This site on ribosome-binding factor A, from the Terrabacteria group, poses a mixed chemical problem. A polar helix runs into a loop carrying a proline and a phenylalanine, then into a strand, so a binder must satisfy hydrogen-bonding groups while covering nonpolar surface right beside them. The binder here is a nanobody, numbered sequentially along its chain rather than by an antibody scheme. All structures and mutation effects are inferred by computation, not measured.

Target: MAKVRVGRVGEQIKKELSQILQAELKDPRVGFITVTGVDVTNDLSQAKVFLSVLGTEQQKEESLKAIAKATGFIRSELGKRIRLRITPELQFQIDSSIEYGSRIDQLLHKIQEDGNPNV

Starting nanobody: QVQLQESGGGLVQAGGSLRLSCAASGSILSIGIMGWYRQAPGKEREFVATIRSNGVTNYADSVKGRFTISRDNAKNTVYLQMNSLKPEDTAVYYCAVQAELVDSGGVYDPYWGQGTQVTVSS

This is the structural model for those sequences.
Amino acid sequence: MAKVRVGRVGEQIKKELSQILQAELKDPRVGFITVTGVDVTNDLSQAKVFLSVLGTEQQKEESLKAIAKATGFIRSELGKRIRLRITPELQFQIDSSIEYGSRIDQLLHKIQEDGNPNV
Amino acid sequence: QVQLQESGGGLVQAGGSLRLSCAASGSILSIGIMGWYRQAPGKEREFVATIRSNGVTNYADSVKGRFTISRDNAKNTVYLQMNSLKPEDTAVYYCAVQAELVDSGGVYDPYWGQGTQVTVSS
Repeated sequence: MAKVRVGRVGEQIKKELSQILQAELKDPRVGFITVTGVDVTNDLSQAKVFLSVLGTEQQKEESLKAIAKATGFIRSELGKRIRLRITPELQFQIDSSIEYGSRIDQLLHKIQEDGNPNV
Repeated sequence: QVQLQESGGGLVQAGGSLRLSCAASGSILSIGIMGWYRQAPGKEREFVATIRSNGVTNYADSVKGRFTISRDNAKNTVYLQMNSLKPEDTAVYYCAVQAELVDSGGVYDPYWGQGTQVTVSS
């Protein structure tokens, strides 16, 4: 089934991109970037890569710019690892559901510090 | 599955120094990027410094020349040497790592410490 193959390819791409971002990038402006999901088109020609990026809006922009600049390199590294007939074109974007969760964690941390009865 | 233990915070006079440590433990296959963030009361959490597994470092402009990040891969530990401290450096300092665990399927996920207070008095 195309759905089973697409899901398996998506999970493989997620794994390999996670490794590439940690091991192969040398740009110091690439901060904490997590691959949270990968959606691949049915023909495997394109992959939408969802990222969670730590930091302020400026830091997120700088990390995304660095990733965008390195897209060709990242796609080339991916192609060596996944061994498909063609390597999907990569489109990176922010995973807004993770950004919301991070904001909630920050608010909870503030409340805990301000109201901790044990201090 | 990963615990981050921060230490080295405290109260110090302006111009003084502190060294923060953060040790990661758990079912870790490898650690990628490590770093420090800080949050002062009423402010957003801000980037301080990062160090990649290959040793490449990055610093916020406000700490360049005063802070030095380093890591000991054998101990899964990241350090922040903070010199020439200023009252503006007062914050809770959080370490963060991205780690590949034995059961993660090859994916690096972020993990955070609980934070350690640094207070710089004038």

At the start, the nanobody's Ile33, Tyr37, Thr50, Ala96 and Gln98 surround target Phe32. CDR2 lies along the target loop, and CDR3 meets the helix and strand. Each variant mutates the incumbent, the best design so far, and is judged against it.

## Variant 1: position 33

The p.Ile33Leu variant is predicted to bind worse. Like isoleucine, this CDR1 leucine packs against target Gly31 and Phe32 and makes a backbone hydrogen bond to target Gln22. The unchanged contacts do not explain the loss.

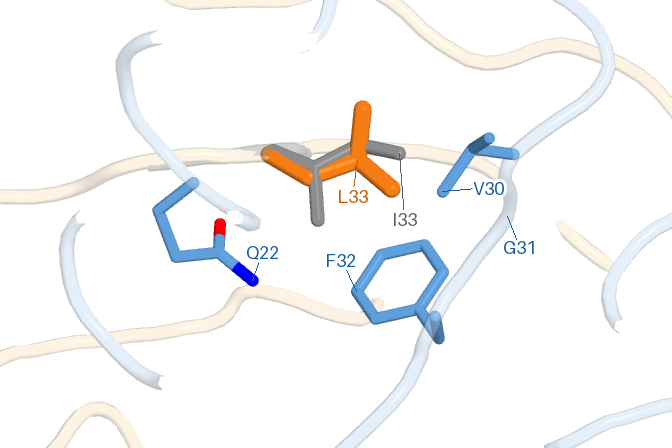
The p.Ile33Leu mutation near target Gln22, Gly31 and Phe32, with the old side chain gray, the new one orange and target residues blue. Each close-up shows one of several predicted models, with close polar atoms joined by dashes; the text follows the consensus of the predictions, so the two can differ.

## Variant 2: position 33

With p.Ile33Gln, affinity seems lower than the incumbent's in the model. Glutamine keeps the contacts with target Gln22 and Phe32, but trades packing on Gly31 for a hydrogen bond to its backbone, and the pose shifts. Since leucine also falls short, isoleucine's shape may matter as well as its hydrophobicity.

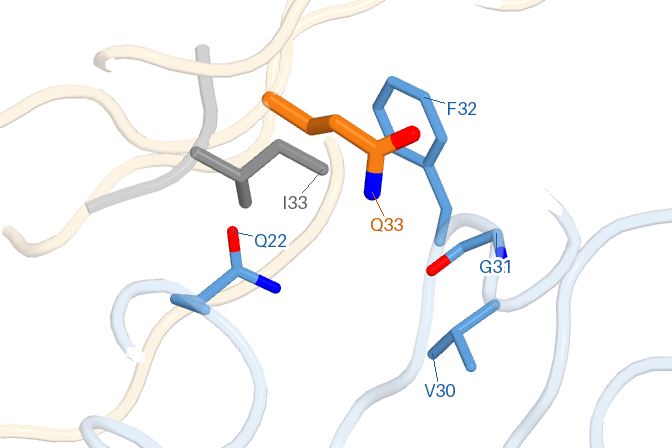
The p.Ile33Gln mutation near target Gln22, Gly31 and Phe32.

## Variant 3: positions 52 and 98

The p.Arg52Ile, p.Gln98His mutant looks like a large step backward in predicted binding. Arg52 in CDR2 hydrogen-bonds to the backbone of target Leu21, Leu25 and Val30, whereas isoleucine only grazes target Lys26. His98 in CDR3 retains glutamine's hydrogen bonds to target Gln22 and Thr34, but not the bond to the target's Ile33 backbone. Binder Ile33 also leaves target Gly31. Losing arginine is the likelier cause, though this pair cannot establish that.

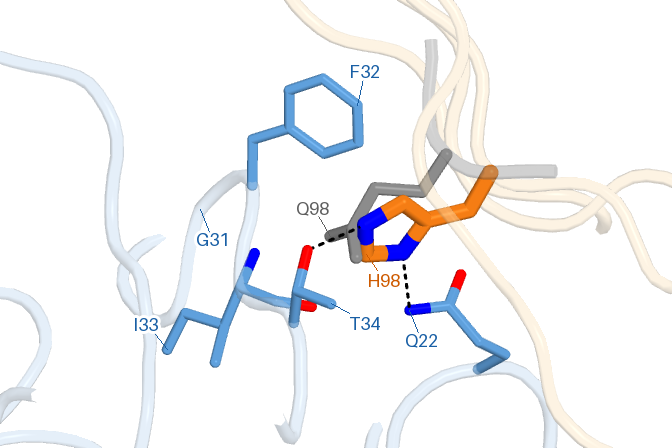
The p.Gln98His mutation near target Gln22, Phe32, Ile33 and Thr34.

## Variant 4: position 52

Predicted affinity drops sharply following p.Arg52Ser, and no reliable pose emerges. Serine is probably too short to replace a guanidinium group that donates hydrogen bonds to backbone carbonyls across the target loop.

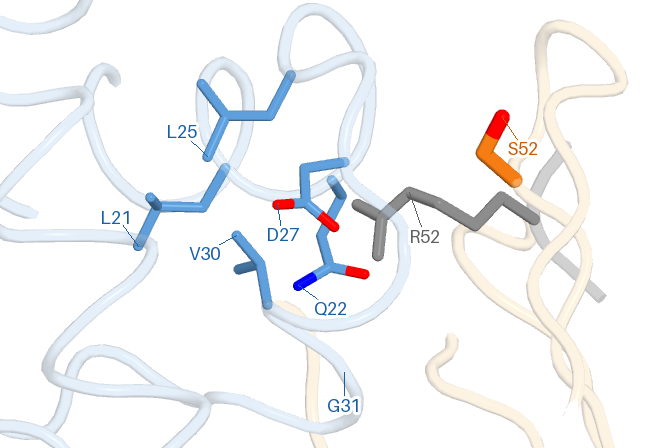
The p.Arg52Ser mutation with target Leu21, Leu25 and Val30.

## Variant 5: positions 52 and 108

The p.Arg52Val, p.Tyr108Ser variant is predicted to bind far worse. Valine has no side-chain donors for the loop, and serine lacks the CDR3 ring that rests on target Gln19 and Gln22. With no dependable structure, their separate effects are unknown.

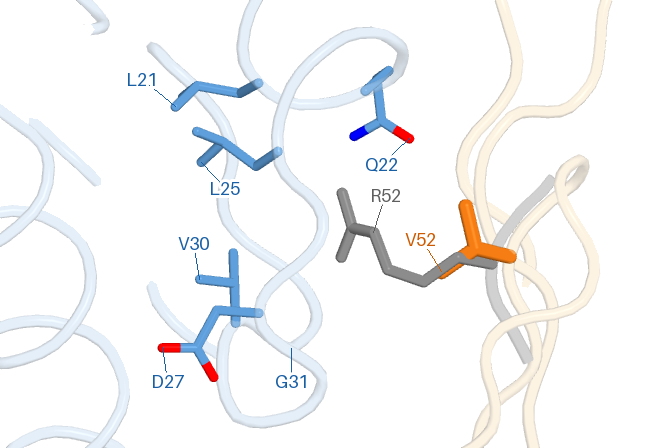
The p.Arg52Val mutation, laid onto the earlier design's pose, with target Leu21, Leu25 and Val30.

## Variant 6: position 52

Computed affinity appears much lower with p.Arg52Tyr, again without a trustworthy pose. Bulk and a hydroxyl do not replace arginine, suggesting that the loop needs both its reach and its array of donors.

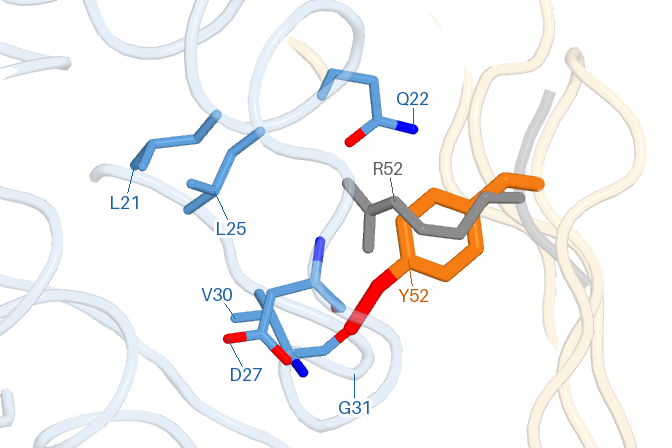
The p.Arg52Tyr mutation with target Leu21, Leu25 and Val30.

## Variant 7: positions 54 and 110

The p.Asn54Gly, p.Pro110Leu mutant looks like a wash in the prediction. Glycine gives up marginal CDR2 contact with target Leu25 and Lys26. In CDR3, leucine packs on target Phe32 where proline met Thr34, while binder Tyr108 loses its backbone bond to target Ser18. These changes may offset each other, and the incumbent stays.

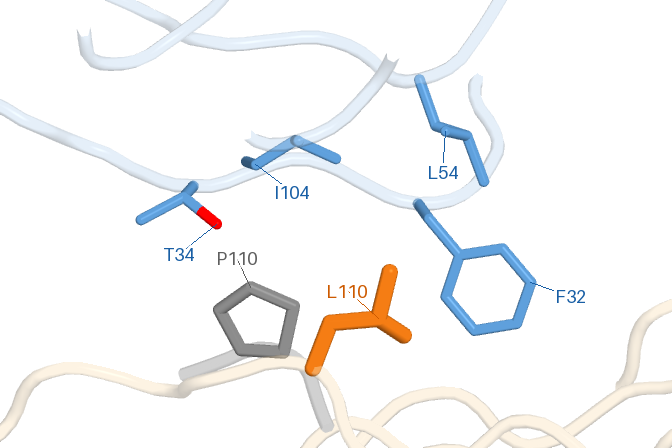
The p.Pro110Leu mutation near target Phe32, Thr34 and Leu54.

## Variant 8: positions 58 and 108

Modelled affinity falls steeply following p.Asn58Ser with p.Tyr108Asn. Ser58 in CDR2 still packs on target Pro28 but lacks asparagine's bond to its backbone. Asn108 leaves the helix and merely brushes target Thr34. The pose shifts: CDR2 gains contacts with target Gln22 and Ala23, but binder Ile33 loses target Gln22 and Gly31, and framework Phe47 loses target Gln59.

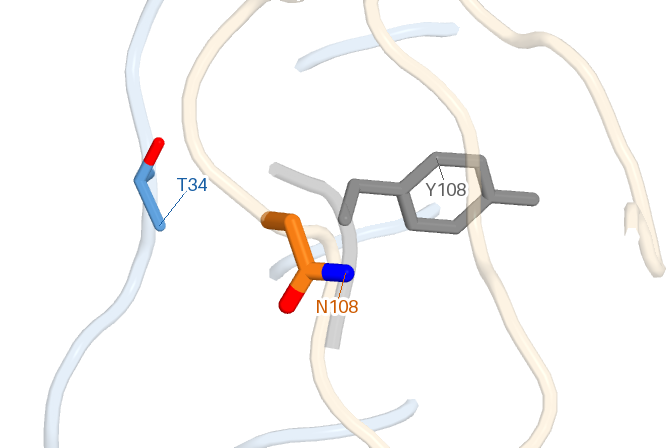
The p.Tyr108Asn mutation near target Thr34, with the old binder laid onto the new pose.

## Variant 9: position 108

The p.Tyr108Arg variant is expected to bind worse. Tyrosine's contacts with target Ser18, Gln19 and Gln22 disappear, and arginine sits near target Lys14, where like charges may repel. Neighboring CDR3 residues gain contacts with target Gln22 and Thr34, but binder Ile33 and Arg52 each lose a hydrogen bond.

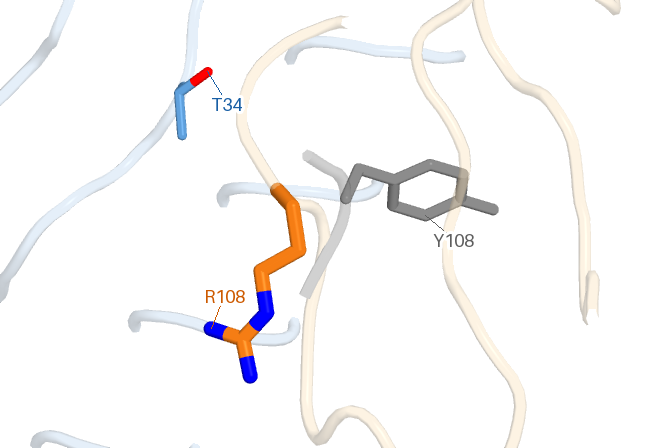
The p.Tyr108Arg mutation with target Thr34, the old binder laid onto the new pose.

## Variant 10: positions 58 and 100

Predicted affinity seems far lower for p.Asn58Phe with p.Glu100Tyr. Phe58 packs on target Pro28 and Arg29 without asparagine's hydrogen bond, and Tyr100 in CDR3 hardly reaches target Gln19, to which glutamate was bonded. Binder Phe47 also loses target Gln59. Added aromatic surface apparently does not compensate.

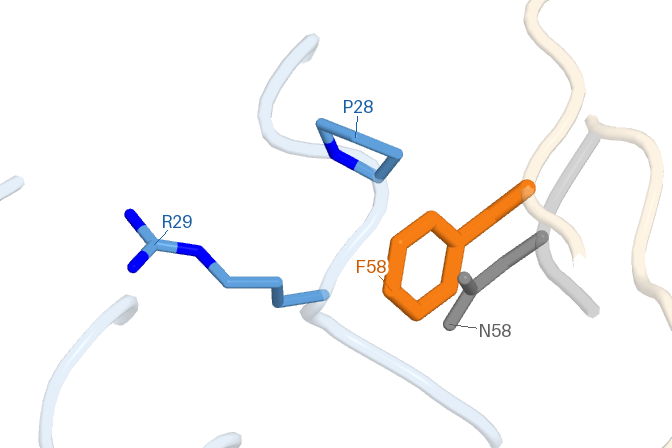
The p.Asn58Phe mutation near target Pro28 and Arg29.

## Variant 11: positions 98 and 100

The p.Gln98Arg, p.Glu100Asp mutant looks like a major setback in the model, which finds no convincing pose. Arginine may be too large or too charged for glutamine's place between target Gln22 and Phe32, while aspartate shortens the reach toward target Gln19.

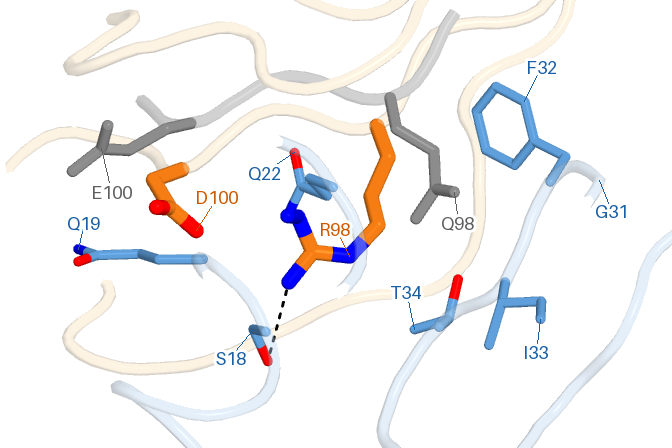
The p.Gln98Arg and p.Glu100Asp mutations with target Gln19, Gln22, Phe32 and Thr34.

## Variant 12: positions 100 and 108

Expected affinity decreases greatly following p.Glu100Gly with p.Tyr108Lys. Both side chains that met target Gln19 are replaced, and lysine might repel target Lys14, but the pose is too uncertain to tell.

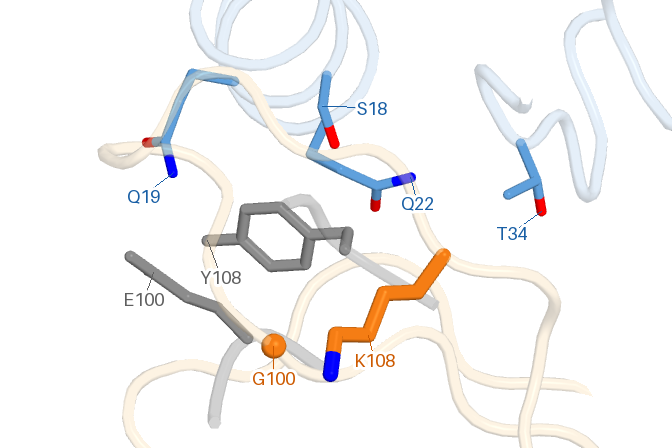
The p.Tyr108Lys and p.Glu100Gly mutations, laid onto the earlier design's pose, with target Ser18, Gln19 and Gln22.

## Variant 13: position 32

The p.Gly32Leu variant is predicted to bind worse. This CDR1 leucine packs on target Gln22, which glycine only skimmed, and binder Arg52 and Pro110 add packing too. However, binder Ile33 loses its bond to Gln22, and Tyr108 loses target Ser18 and Gln22. The added bulk probably crowds out better contacts.

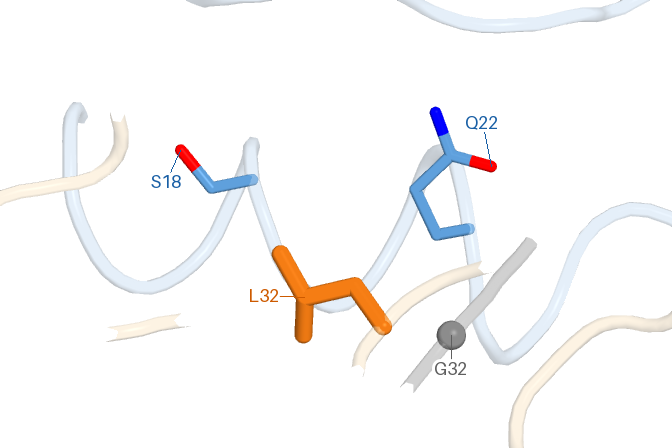
The p.Gly32Leu mutation near target Ser18 and Gln22.

## Variant 14: positions 98 and 100

With p.Gln98Met and p.Glu100Asp, computed affinity appears higher. Methionine gives up glutamine's hydrogen bonds but keeps packing on target Gln22 and Phe32, while Asp100 only grazes target Gln19. A flexible nonpolar chain may suit this space beside an aromatic ring. Variant 11 also has Asp100, so methionine clearly outperforms arginine here, though its advantage over glutamine is not isolated. Both mutations enter the new incumbent.

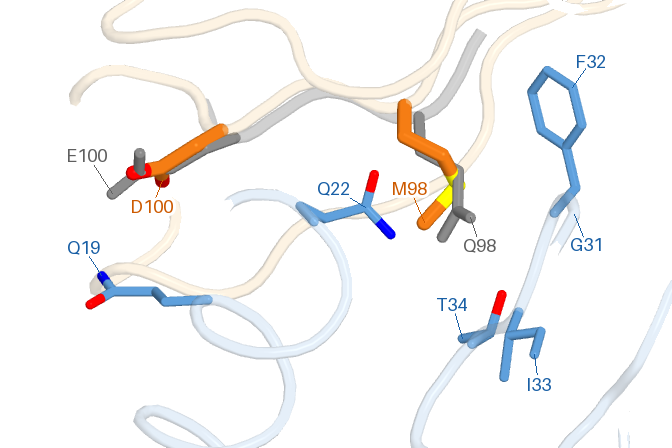
The p.Gln98Met and p.Glu100Asp mutations near target Gln19, Gln22, Phe32 and Thr34.

## Variant 15: position 35

The p.Gly35Asp mutant looks like a step backward in predicted binding. Aspartate in CDR1 presses on target Phe32, which glycine scarcely touched. Binder Thr50 loses that ring, although Pro110 gains it and Ile33 adds packing on target Gln22. Burying a carboxylate against an aromatic ring is probably costly.

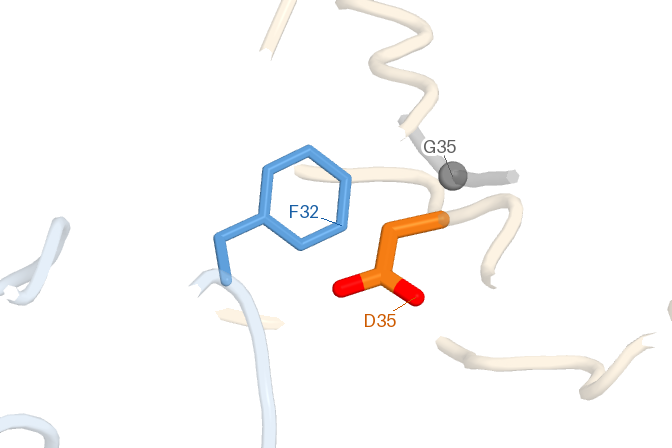
The p.Gly35Asp mutation beside target Phe32.

## Variant 16: position 56

Predicted affinity increases following p.Val56Ala. Valine in CDR2 packs on target Pro28, while alanine touches Pro28 and Lys26 only lightly. A smaller side chain may let the loops settle together, but the contacts offer no clear explanation. This variant becomes the incumbent.

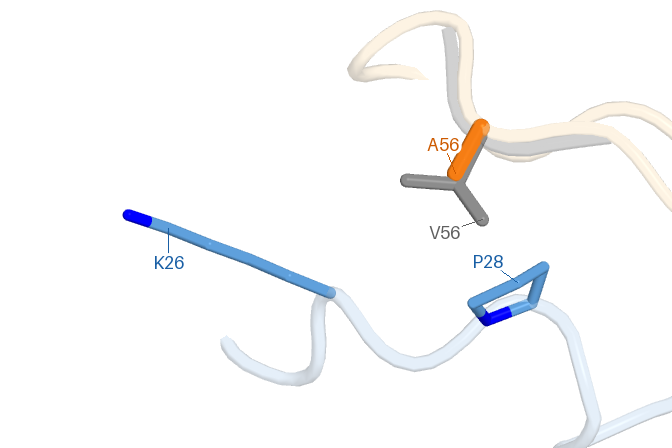
The p.Val56Ala mutation near target Lys26 and Pro28, with the old binder laid onto the new pose.

## Variant 17: positions 53 and 109

The p.Ser53Arg, p.Asp109Tyr variant is predicted to bind better. Arg53 in CDR2 packs on target Ala23, where serine only skimmed Gln22, and Tyr109 in CDR3 turns a faint contact with target Thr34 into packing. Binder Asn54 and Val107 also gain packing on target Lys26 and Ser18, respectively. Broader coverage plausibly helps, though neither mutation can be credited alone. Both are carried forward.

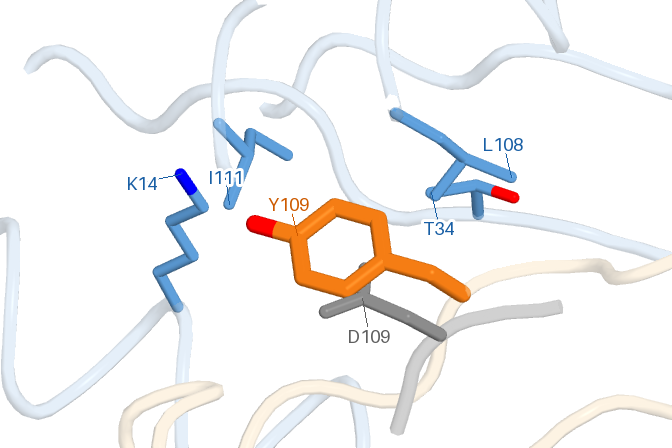
The p.Asp109Tyr mutation with target Lys14, Thr34, Leu108 and Ile111.

## Variant 18: position 108

Modelled affinity seems far lower with p.Tyr108Asn. Asparagine keeps the backbone bond to target Ser18 and packing on Gln22, and adds a side-chain bond to Ser18, but loses Gln19. Binder Asn58 regains a bond to the target's Pro28 backbone, while Arg53, Asn54 and Ala56 lose their packing. The tyrosine ring probably helps seat the whole interface.

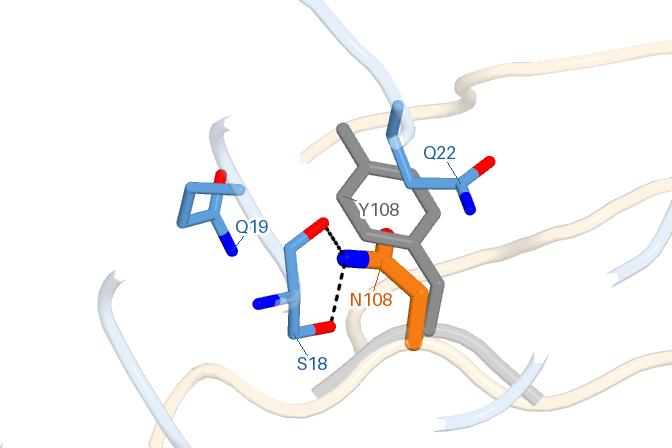
The p.Tyr108Asn mutation near target Ser18, Gln19 and Gln22.

## What the predictions favor

The best design is variant 17, carrying p.Ser53Arg, p.Val56Ala, p.Gln98Met, p.Glu100Asp and p.Asp109Tyr. It is predicted to bind far better than the start, with a confidently modelled interface.

Final nanobody: QVQLQESGGGLVQAGGSLRLSCAASGSILSIGIMGWYRQAPGKEREFVATIRRNGATNYADSVKGRFTISRDNAKNTVYLQMNSLKPEDTAVYYCAVMADLVDSGGVYYPYWGQGTQVTVSS

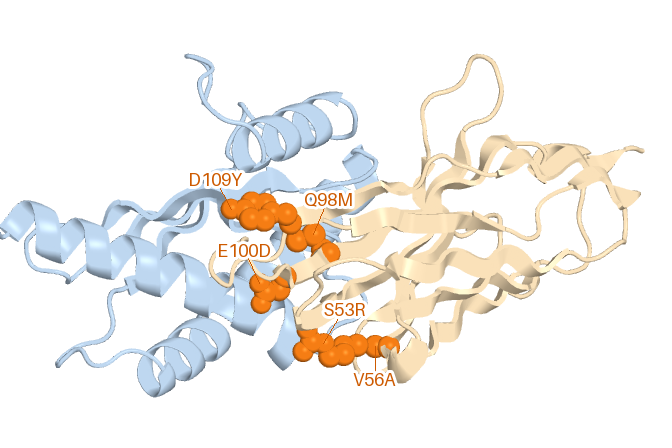
The final complex, with the target pale blue, the binder pale orange and side chains that differ from the start as orange spheres.

The predictions favor arginine at binder position 52 to bond with the backbone of target Leu21, Leu25 and Val30, and tyrosine at 108 to lie across target Gln19 and Gln22. Around target Phe32, they favor largely nonpolar packing, with isoleucine at binder position 33 and methionine at 98, the latter alongside Asp100, which bonds to target Gln19 in the final model. Alanine is preferred to valine at 56, and Arg53 and Tyr109 together extend coverage to target Ala23 and Thr34.

The predictions argue against replacing the binder's Arg52 or Tyr108, filling its Gly32 or Gly35, placing charge against target Phe32, or bringing a positive side chain near target Lys14. An added contact is a poor trade when it displaces those already holding the helix and loop.